A binder for this site has two kinds of chemistry to satisfy at once. Aromatic and aliphatic side chains on the target's helices offer a surface to pack against, while a cluster of acidic residues beside them is costly to bury without partners. The target is an RNA polymerase sigma-70 factor of the ECF subfamily, from Leeuwenhoekiella. All structures and outcomes here are computed predictions, untested by experiment.

Target sequence: MELNQEIIDRKITEAKTGSQSAYNYLLNAHWNMVYRFQMERTKDDFKAEEITIQTFSKAFNQLHIYDNKYRFSTWLLTISKNLHIDLIRKENSQQRLLSKEDKLNKVIDENPTPEDALITEQNLSELLAHIKKLKPRYQEMINLRYFQEMSYKEMAQTLDEPMSNVKVKLLRARRLLSDLIEKDQ

The starting design, a 70-residue minibinder: DEFRERLRAMIRAVERWRRRFGGGDPRINRLARRLRRLARSGEPTPQAFIMLIILARALKFRVERLARRR

Predicted complex (target, then binder):
């Protein structure tokens, strides 16, 4: 990797002009490094993947800022480290704000998951059949989240539960539903 | 309309991988949904093209890890 600095610099120049093959080269060369860095920091496959995606998105949109006095890999890891710190700050604020419900707008915006699209866009009749196999509480949570499109804050108010409990129970409901879908395959 | 063709090809690849691995992996499903959202925007901006390239790499990485587990 370090032995190819001239190639990396060339690919960065080509990527600035919109070259897809140059972006692919840079991604293939650095993906595992950033992902492993984030796996060690987060201990969470989902978070590590998301931060890795965001790292490359930010880096590629800001290629004009990159100064080749430093290795591209160092610049990527710096971006990635800062994104992870931002995630920690967001999570801490979210925990603190759950005790002050009215100030949650900036921290409650949830990024939709792959399950969000699947549930709302296709396989509706099959999906409903799987949902009916869940315990009634989980059915209600799936309905509020995916069919009524409530935020976690709105669900917490509707269910009269702390937002942290809603997040945990919804994660479990999604897992159980995914298991049922996979079992019928 | 090269962008839309590449986006549709990627969506087809995701669907093939979902069927091959049982269709229930939440990480592949998450990537599929982000690709469909990108398709619905319909705007071939440089940012959309960059995101498509990144999501394609994320998909390849995830599929390779699933294949190694079993």
């Amino acid at each position: 990797m370090e032995l190819n600095q001239e190639i990396i610099d060339r690919k960065i120049t080509e990527a600035k002009t919109g070259s897809q093959s140059a972006y692919n080269y840079l991604l293939n060369a650095h993906w595992n490094m950033v992902y492993r860095f984030q796996m060690e920091r987060t201990k969470d496959d989902f978070k590590a993947e998301e931060i890795t995606i965001q790292t490359f998105s930010k880096a590629f949109n800001q290629l004009h800022i990159y100064d080749n006095k430093y290795r591209f890999s160092t610049w990527l890891l710096t971006i990635s480290k800062n994104l992870h710190i931002d995630l920690i700050r967001k999570e801490n604020s979210q925990q603190r704000l759950l005790s002050k419900e009215d100030k949650l707008n900036k921290v409650i915006d949830e990024n939709p998951t792959p399950e969000d699209a699947l549930i709302t866009e296709q396989n509706l009749s099959e999906l409903l059949a799987h949902i009916k196999k869940l315990k009634p509480r989980y059915q209600e949570m799936i309905n509020l989240r995916y069919f009524q499109e409530m935020s976690y804050k709105e669900m917490a108010q509707t269910l009269d539960e702390p937002m942290s409990n809603v997040k945990v129970k919804l994660l479990r409901a999604r897992r159980l539903l995914s298991d049922l879908i996979e079992k019928d395959q | 309309d090269e962008f839309r063709e590449r986006l549709r090809a990627m969506i087809r690849a995701v669907e093939r991988w979902r069927r091959r691995f049982g269709g229930g992996d939440p990480r592949i499903n998450r990537l599929a949904r982000r690709l469909r959202r990108l398709a619905r925007s319909g705007e071939p901006t440089p940012q959309a093209f960059i995101m498509l390239i990144i999501l394609a790499r994320a998909l390849k990485f995830r599929v390779e890890r699933l294949a190694r587990r079993r």

The binder's third helix lays Ile50, Ile54, Ala58 and Phe61 along the target's nonpolar surface, which runs from Phe60 and Tyr23 to Trp31 and Tyr35. Arg62 and the second helix's Arg27, Arg30 and Arg34 face the target's acids, Asp45, Glu49 and Glu50. Each trial is compared with the incumbent, the best design so far, and the residues being changed are always the binder's.

Trial 1 changes Glu15 to Asp, Arg18 to Glu, Arg30 to Tyr and Arg36 to Pro, and the binder is predicted to bind worse. Arg30 packs against the target's Phe46 and forms a salt bridge with its Glu50; tyrosine does neither, and the pose shifts. The other positions make no steady target contact, but proline can disrupt a helix, so the cause remains open.

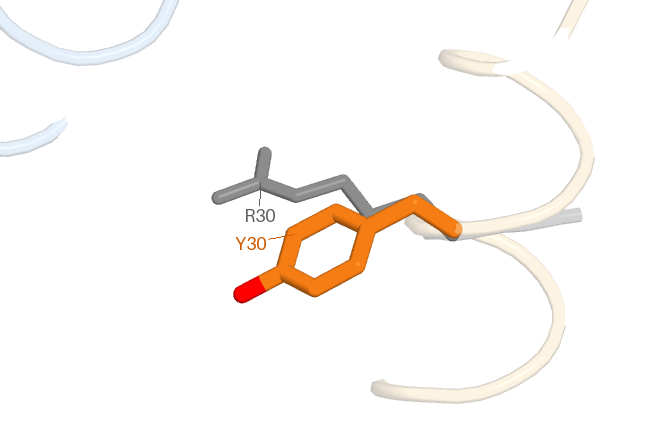
Arg30 to Tyr, with the old binder laid onto the new pose, old side chain gray and new orange; target residues, blue in close-ups, are too distant to appear. Throughout, dashed lines are the polar contacts of just the one model drawn; only those that persist from model to model count as bonds in the text.

Trial 2 changes Arg65 to Lys and Arg69 to Tyr, which is neutral for predicted binding. Arg65 only grazes the target's Tyr35, whereas lysine, in a shifted pose, hydrogen-bonds to it and pairs with the target's Asp45. Position 69 has no steady contact either way. New contacts need not bring a net gain, and the incumbent stays.

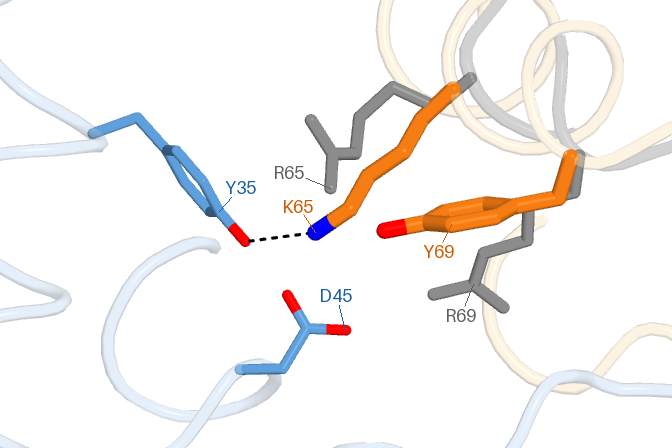
Arg65 to Lys and Arg69 to Tyr by the target's Tyr35 and Asp45, old binder overlaid on the new pose.

Trial 3, Arg18 to Val with Arg62 to Lys, gives about as effective a binder in the prediction. Lysine keeps the salt bridges to the target's Asp45 and Glu49, suggesting that either positive side chain can serve here. Position 18 stays off the target, and the pose shifts, trading contacts elsewhere. Neither change is kept.

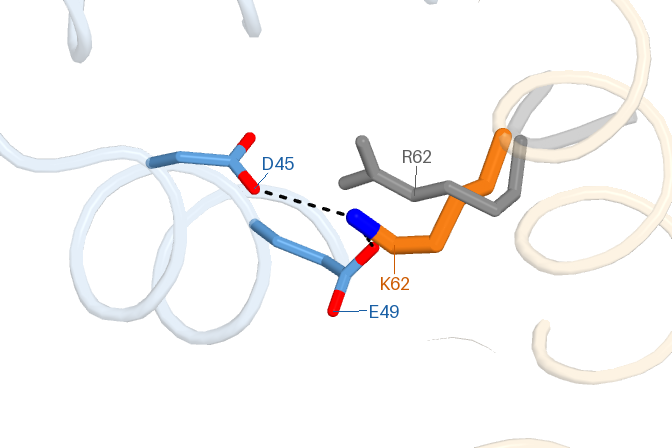
Arg62 to Lys by the target's Asp45 and Glu49, old binder overlaid on the new pose.

Trial 4 changes Phe49 to Val, Met51 to Glu, Ile53 to Asn and Arg57 to Gln, and predicted affinity increases. In a shifted pose, valine packs against the target's Gln20, which phenylalanine only brushed, while Glu51 gives up methionine's faint contacts. Asn53 keeps the target's Tyr23 but leaves Gln20. Gln57 still lies on the target's Leu27 and Trp31, without arginine's hydrogen bond to Asn28. Smaller side chains may let the helix settle better, though no single change can be credited. All four enter the incumbent.

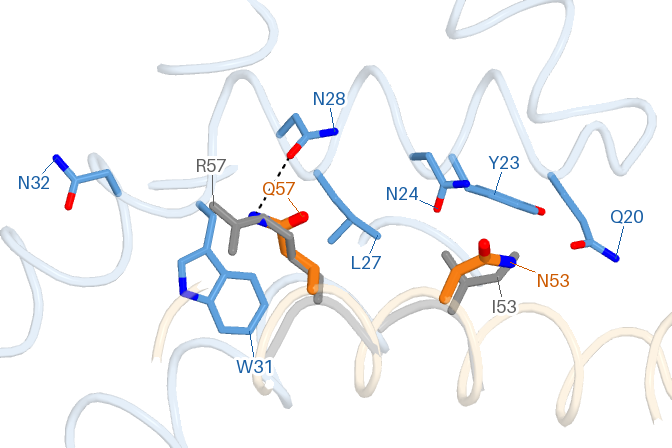
Arg57 to Gln and Ile53 to Asn among the target's Gln20, Tyr23, Asn24, Leu27, Asn28 and Trp31.

Trial 5 changes Arg30 to Asp and Phe61 to Met; in a word, the predicted result is better. Methionine keeps the target's Trp31 but lets go of Tyr35. Position 30, by now paired with the target's Glu49, loses that bridge and puts a negative charge near Glu50. These contacts do not explain the gain, although the binder's Arg27 moves from the target's Asp45 to Glu49 and Glu50, perhaps compensating. Both changes are carried forward.

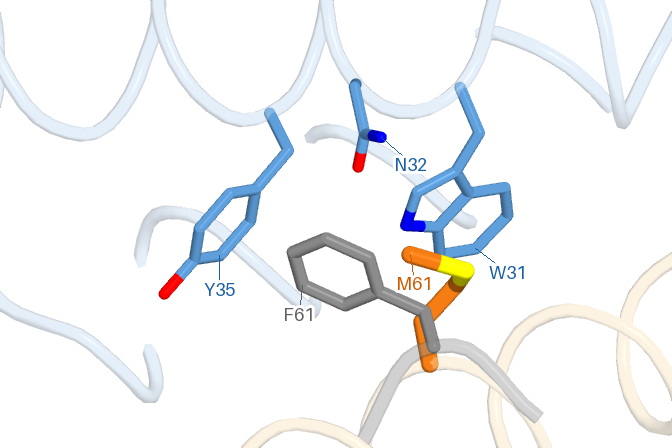
Phe61 to Met beside the target's Trp31, Asn32 and Tyr35.

Trial 6 changes Phe3 to Leu and Ile54 to Tyr, and the binder is expected to bind far worse. No reliable pose emerges. Phe3 only skims the target's Gln20, but Ile54 nestles among its Leu27, Ile53, Phe56, Ser57 and Phe60. The likelier explanation is that tyrosine fits poorly in a hollow that suits a compact, branched side chain.

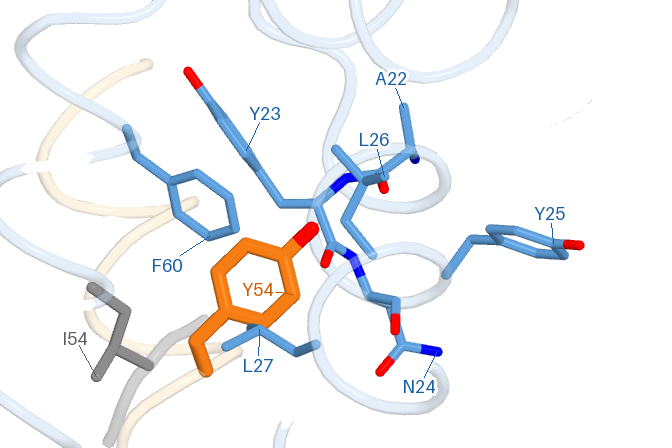
Ile54 to Tyr, laid onto the earlier pose near the target's Tyr23, Leu27 and Phe60.

Trial 7, Arg34 to Tyr with Arg65 to Lys, is detrimental to predicted binding. Tyrosine drops the salt bridge to the target's Glu50, and the binder's Arg27 loses that partner too. Lys65 holds the target's Tyr35 and Asp45 but lacks arginine's bridge to Glu49. Because Lys65 was tolerated in trial 2, suspicion leans toward position 34.

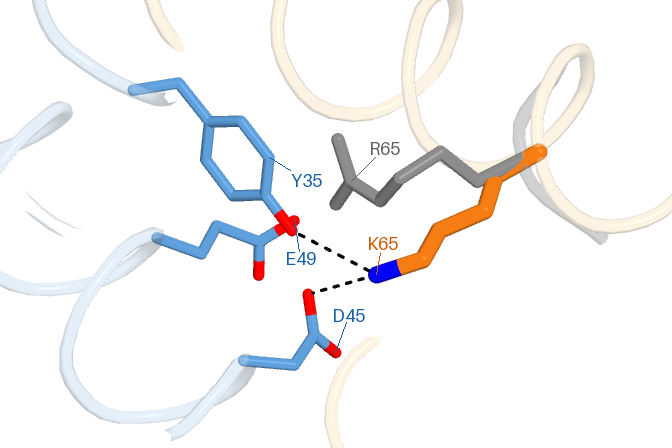
Arg65 to Lys beside the target's Tyr35, Asp45 and Glu49.

Trial 8 changes Ile54 to Met and Ala58 to Tyr, giving a far weaker predicted binder than the incumbent. The variant cannot be placed with confidence. Methionine is nonpolar but lacks isoleucine's branched shape, and tyrosine needs much more room than the alanine tucked against the target's Trp31 and Ile53. Either could spoil the close fit.

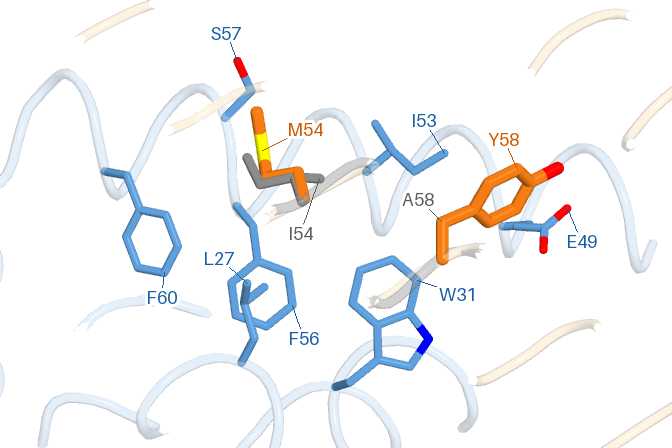
Ile54 to Met and Ala58 to Tyr, laid onto the earlier pose by the target's Leu27, Trp31, Ile53 and Phe56.

Trial 9 changes Arg34 to Ile and Asn53 to Ser, and predicted affinity falls sharply. Serine hydrogen-bonds to the target's Asn24 in place of asparagine's packing on Gln20 and Tyr23. Isoleucine cannot pair with the target's Glu50, and the binder's Arg27 loses Glu49. Together with trial 7, this suggests that Arg34's charge matters, though it is never changed alone.

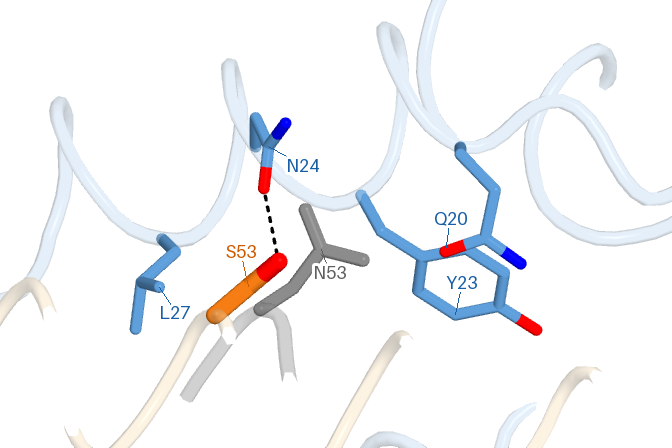
Asn53 to Ser near the target's Gln20, Tyr23, Asn24 and Leu27.

Trial 10 changes Met61 to Lys and Arg62 to Tyr; the computed verdict, in a word, is worse. Lysine still packs on the target's Trp31 and adds a hydrogen bond to Asn32. Tyrosine, however, exchanges arginine's bridge to the target's Asp45 and packing on Phe46 for a glancing touch on Glu49, and the pose shifts. The lost charge pairing plausibly outweighs the new bond.

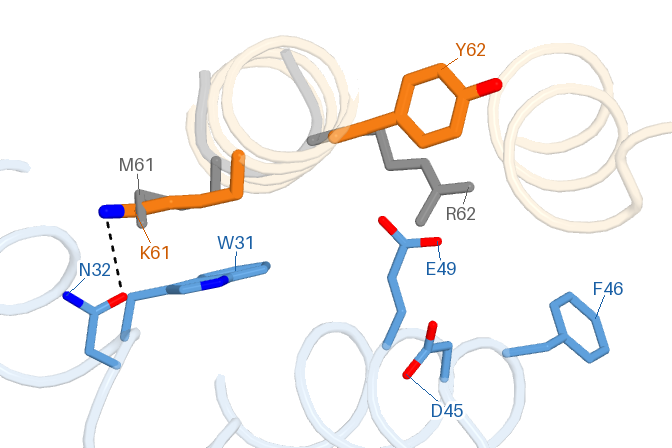
Met61 to Lys and Arg62 to Tyr by the target's Trp31, Asn32, Asp45, Phe46 and Glu49.

Trial 11 changes Ile50 to Arg and Met61 to His, and the binder is predicted to bind better. Arginine preserves the packing on the target's Tyr23 and Phe60 and turns a simple contact with Asn61 into a hydrogen bond. Histidine's ring reaches both Trp31 and Tyr35 of the target, where methionine met only Trp31. Both seem to suit a border of aromatic and polar residues, despite some contacts lost elsewhere. This variant becomes the incumbent.

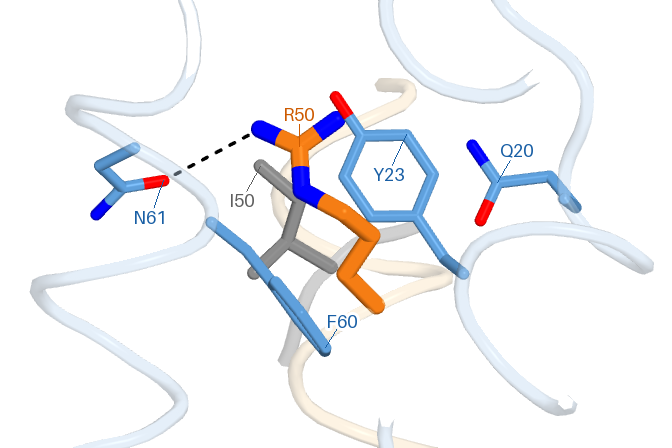
Ile50 to Arg with the target's Gln20, Tyr23, Phe60 and Asn61.

Trial 12, Ala58 to Tyr with Arg69 to Trp, is strongly detrimental in the prediction. Tyrosine keeps alanine's partners and adds packing and a hydrogen bond with the target's Glu49. Tryptophan abandons the bridge Arg69 now makes to the target's Asp45 and lies against its Tyr146 and Arg174. The pose shifts, so the extra bulk may be displacing the helix, whatever contacts it adds.

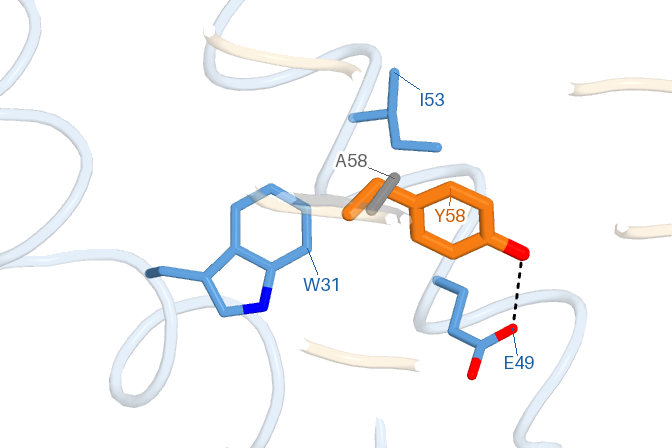
Ala58 to Tyr by the target's Trp31, Glu49 and Ile53, old binder overlaid on the new pose.

Trial 13 changes Arg50 to Lys and Ile54 to Arg, yielding a much weaker predicted binder. No dependable pose is found. Lysine preserves the charge at position 50, but arginine at 54 brings a long, charged side chain to the target's Leu27, Ile53 and Phe56, which offer nothing to neutralize it. That is probably the larger problem.

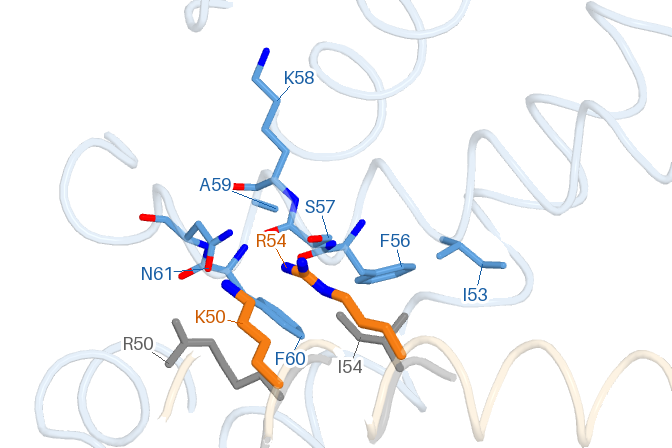
Ile54 to Arg and Arg50 to Lys, laid onto the earlier pose near the target's Ile53, Phe56, Phe60 and Asn61.

Trial 14 changes Arg27 to His and Arg62 to Met, and modelled affinity drops steeply. Histidine retains the packing and backbone hydrogen bond with the target's Phe46, but not the bridges to Glu49 and Glu50. Methionine forfeits the bridges to the target's Asp45 and Glu49. Packing alone apparently cannot replace positive charge along this acidic patch.

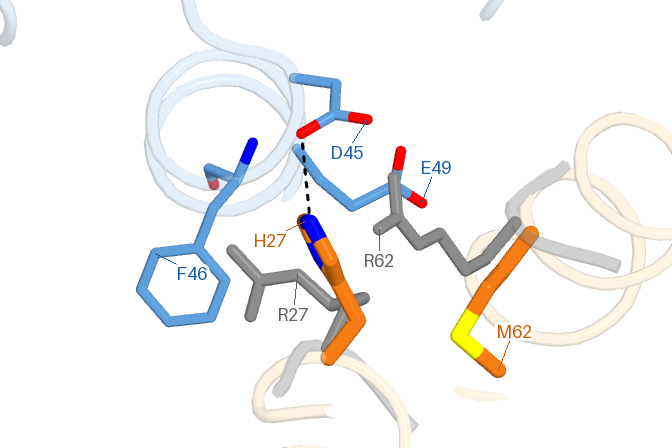
Arg27 to His and Arg62 to Met by the target's Asp45, Phe46 and Glu49, old binder overlaid on the new pose.

Trial 15 changes Val49 to Ile and Arg50 to Gln, and one word sums up the prediction: worse. Isoleucine meets the target's Gln20 just as valine does. Glutamine keeps the target's Tyr23 but loses both Phe60 and the hydrogen bond to Asn61, which points to position 50 as the likelier cause.

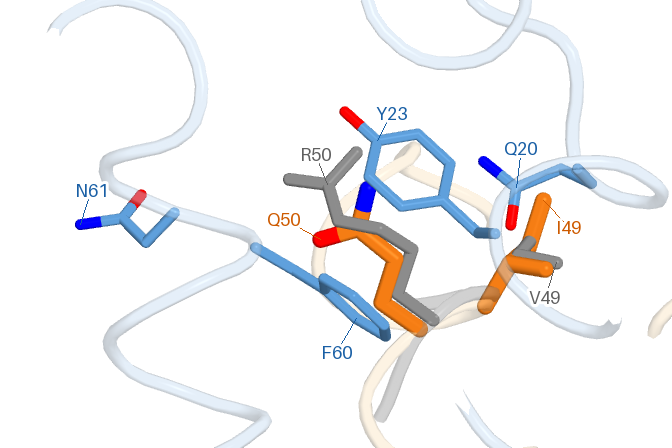
Arg50 to Gln and Val49 to Ile with the target's Gln20, Tyr23, Phe60 and Asn61.

Trial 16 changes Ile54 to Arg, Leu55 to Val, Ala58 to Ile and His61 to Ile, making the binder far worse in the model. It has no credible pose. Leu55 makes no steady target contact, but the other changes bring charge to the nonpolar hollow, add bulk beside the target's Trp31 and remove a ring from its Tyr35. Their effects cannot be separated.

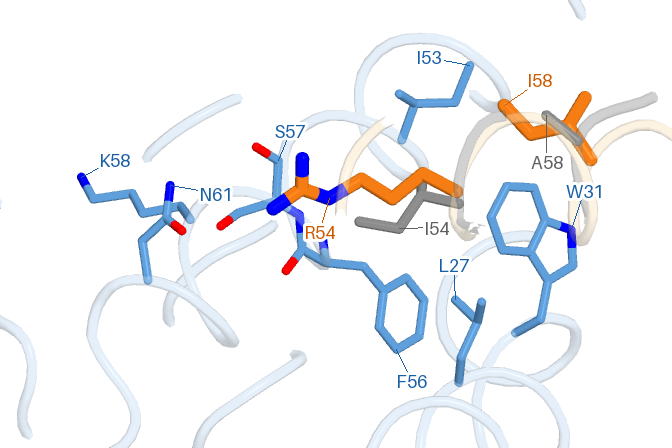
Ile54 to Arg and Ala58 to Ile, laid onto the earlier pose by the target's Leu27, Trp31, Ile53 and Phe56.

Trial 17 changes Arg50 to Asn, Glu51 to Asp, Ile54 to Ala and Arg62 to Thr, a combination predicted to be very harmful to binding. The pose is again uncertain. Glu51 hardly meets the target, but alanine would leave the hollow underfilled, asparagine has less reach toward the target's Phe60, and threonine cannot form salt bridges.

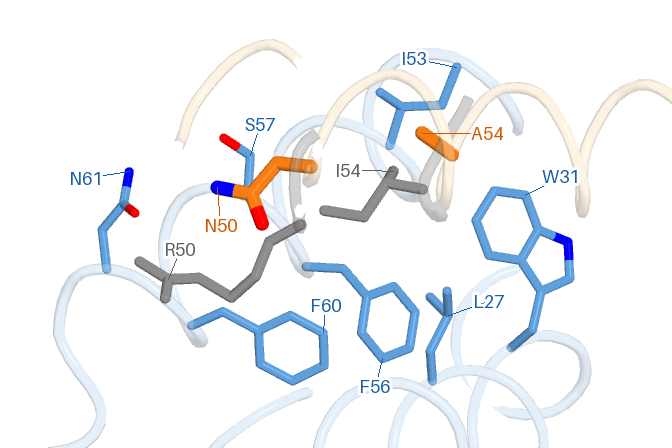
Ile54 to Ala and Arg50 to Asn, laid onto the earlier pose by the target's Leu27, Ile53, Phe56, Phe60 and Asn61.

Trial 18 changes Leu31 to Phe, Arg50 to Gly, Leu55 to Val and Arg62 to Ile, and is expected to give a far weaker binder. No trustworthy pose results, even with Ile54 intact. Glycine removes the side chain lying on the target's Tyr23 and Phe60, and isoleucine removes a charge facing its Asp45 and Glu49. The leucines have little or no target contact, though replacing them could disturb the binder's own fold.

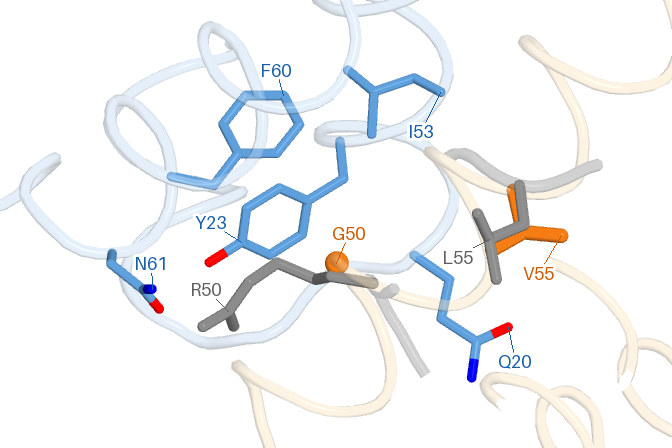
Arg50 to Gly and Leu55 to Val, with the target's Gln20, Tyr23, Ile53, Phe60 and Asn61.

The best design overall comes from trial 11. It carries Asp30, Val49, Arg50, Glu51, Asn53, Gln57 and His61, and is predicted to bind far better than the start, with a confidently modelled interface.

Final sequence: DEFRERLRAMIRAVERWRRRFGGGDPRINDLARRLRRLARSGEPTPQAVRELNILAQALKHRVERLARRR

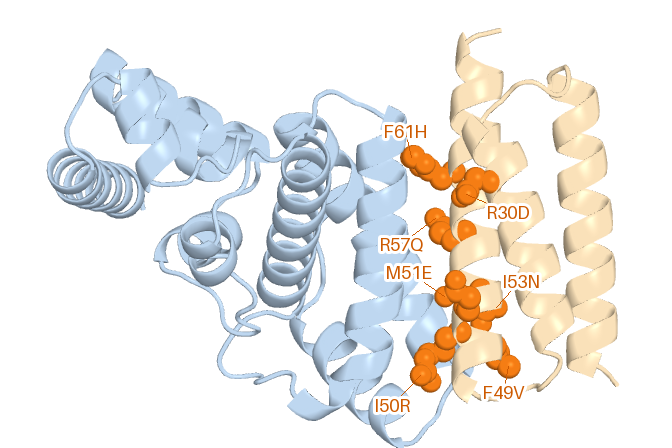
The final complex, target pale blue and binder pale orange, with side chains that differ from the start as orange spheres.

The predictions favor a helix anchored by Ile54 in the hollow around the target's Leu27, Ile53 and Phe56, with a small Ala58 against its Trp31. At the ends of this surface, they favor a side chain at binder position 50 that covers the target's Tyr23 and Phe60, preferably an arginine that also bonds to Asn61, and one at 61 that packs on Trp31, such as histidine. Modest side chains such as Val49, Asn53 and Gln57 suit the flank.

Across the target's Asp45, Glu49 and Glu50, the predictions favor positive charge at binder positions 27, 34 and 62, supported by Arg65 and Arg69, while position 30 can do without it. They disfavor replacing Ile54, enlarging Ala58, or trading those three principal arginines for uncharged residues. Since every trial combines changes, these preferences are inferences from recurring patterns.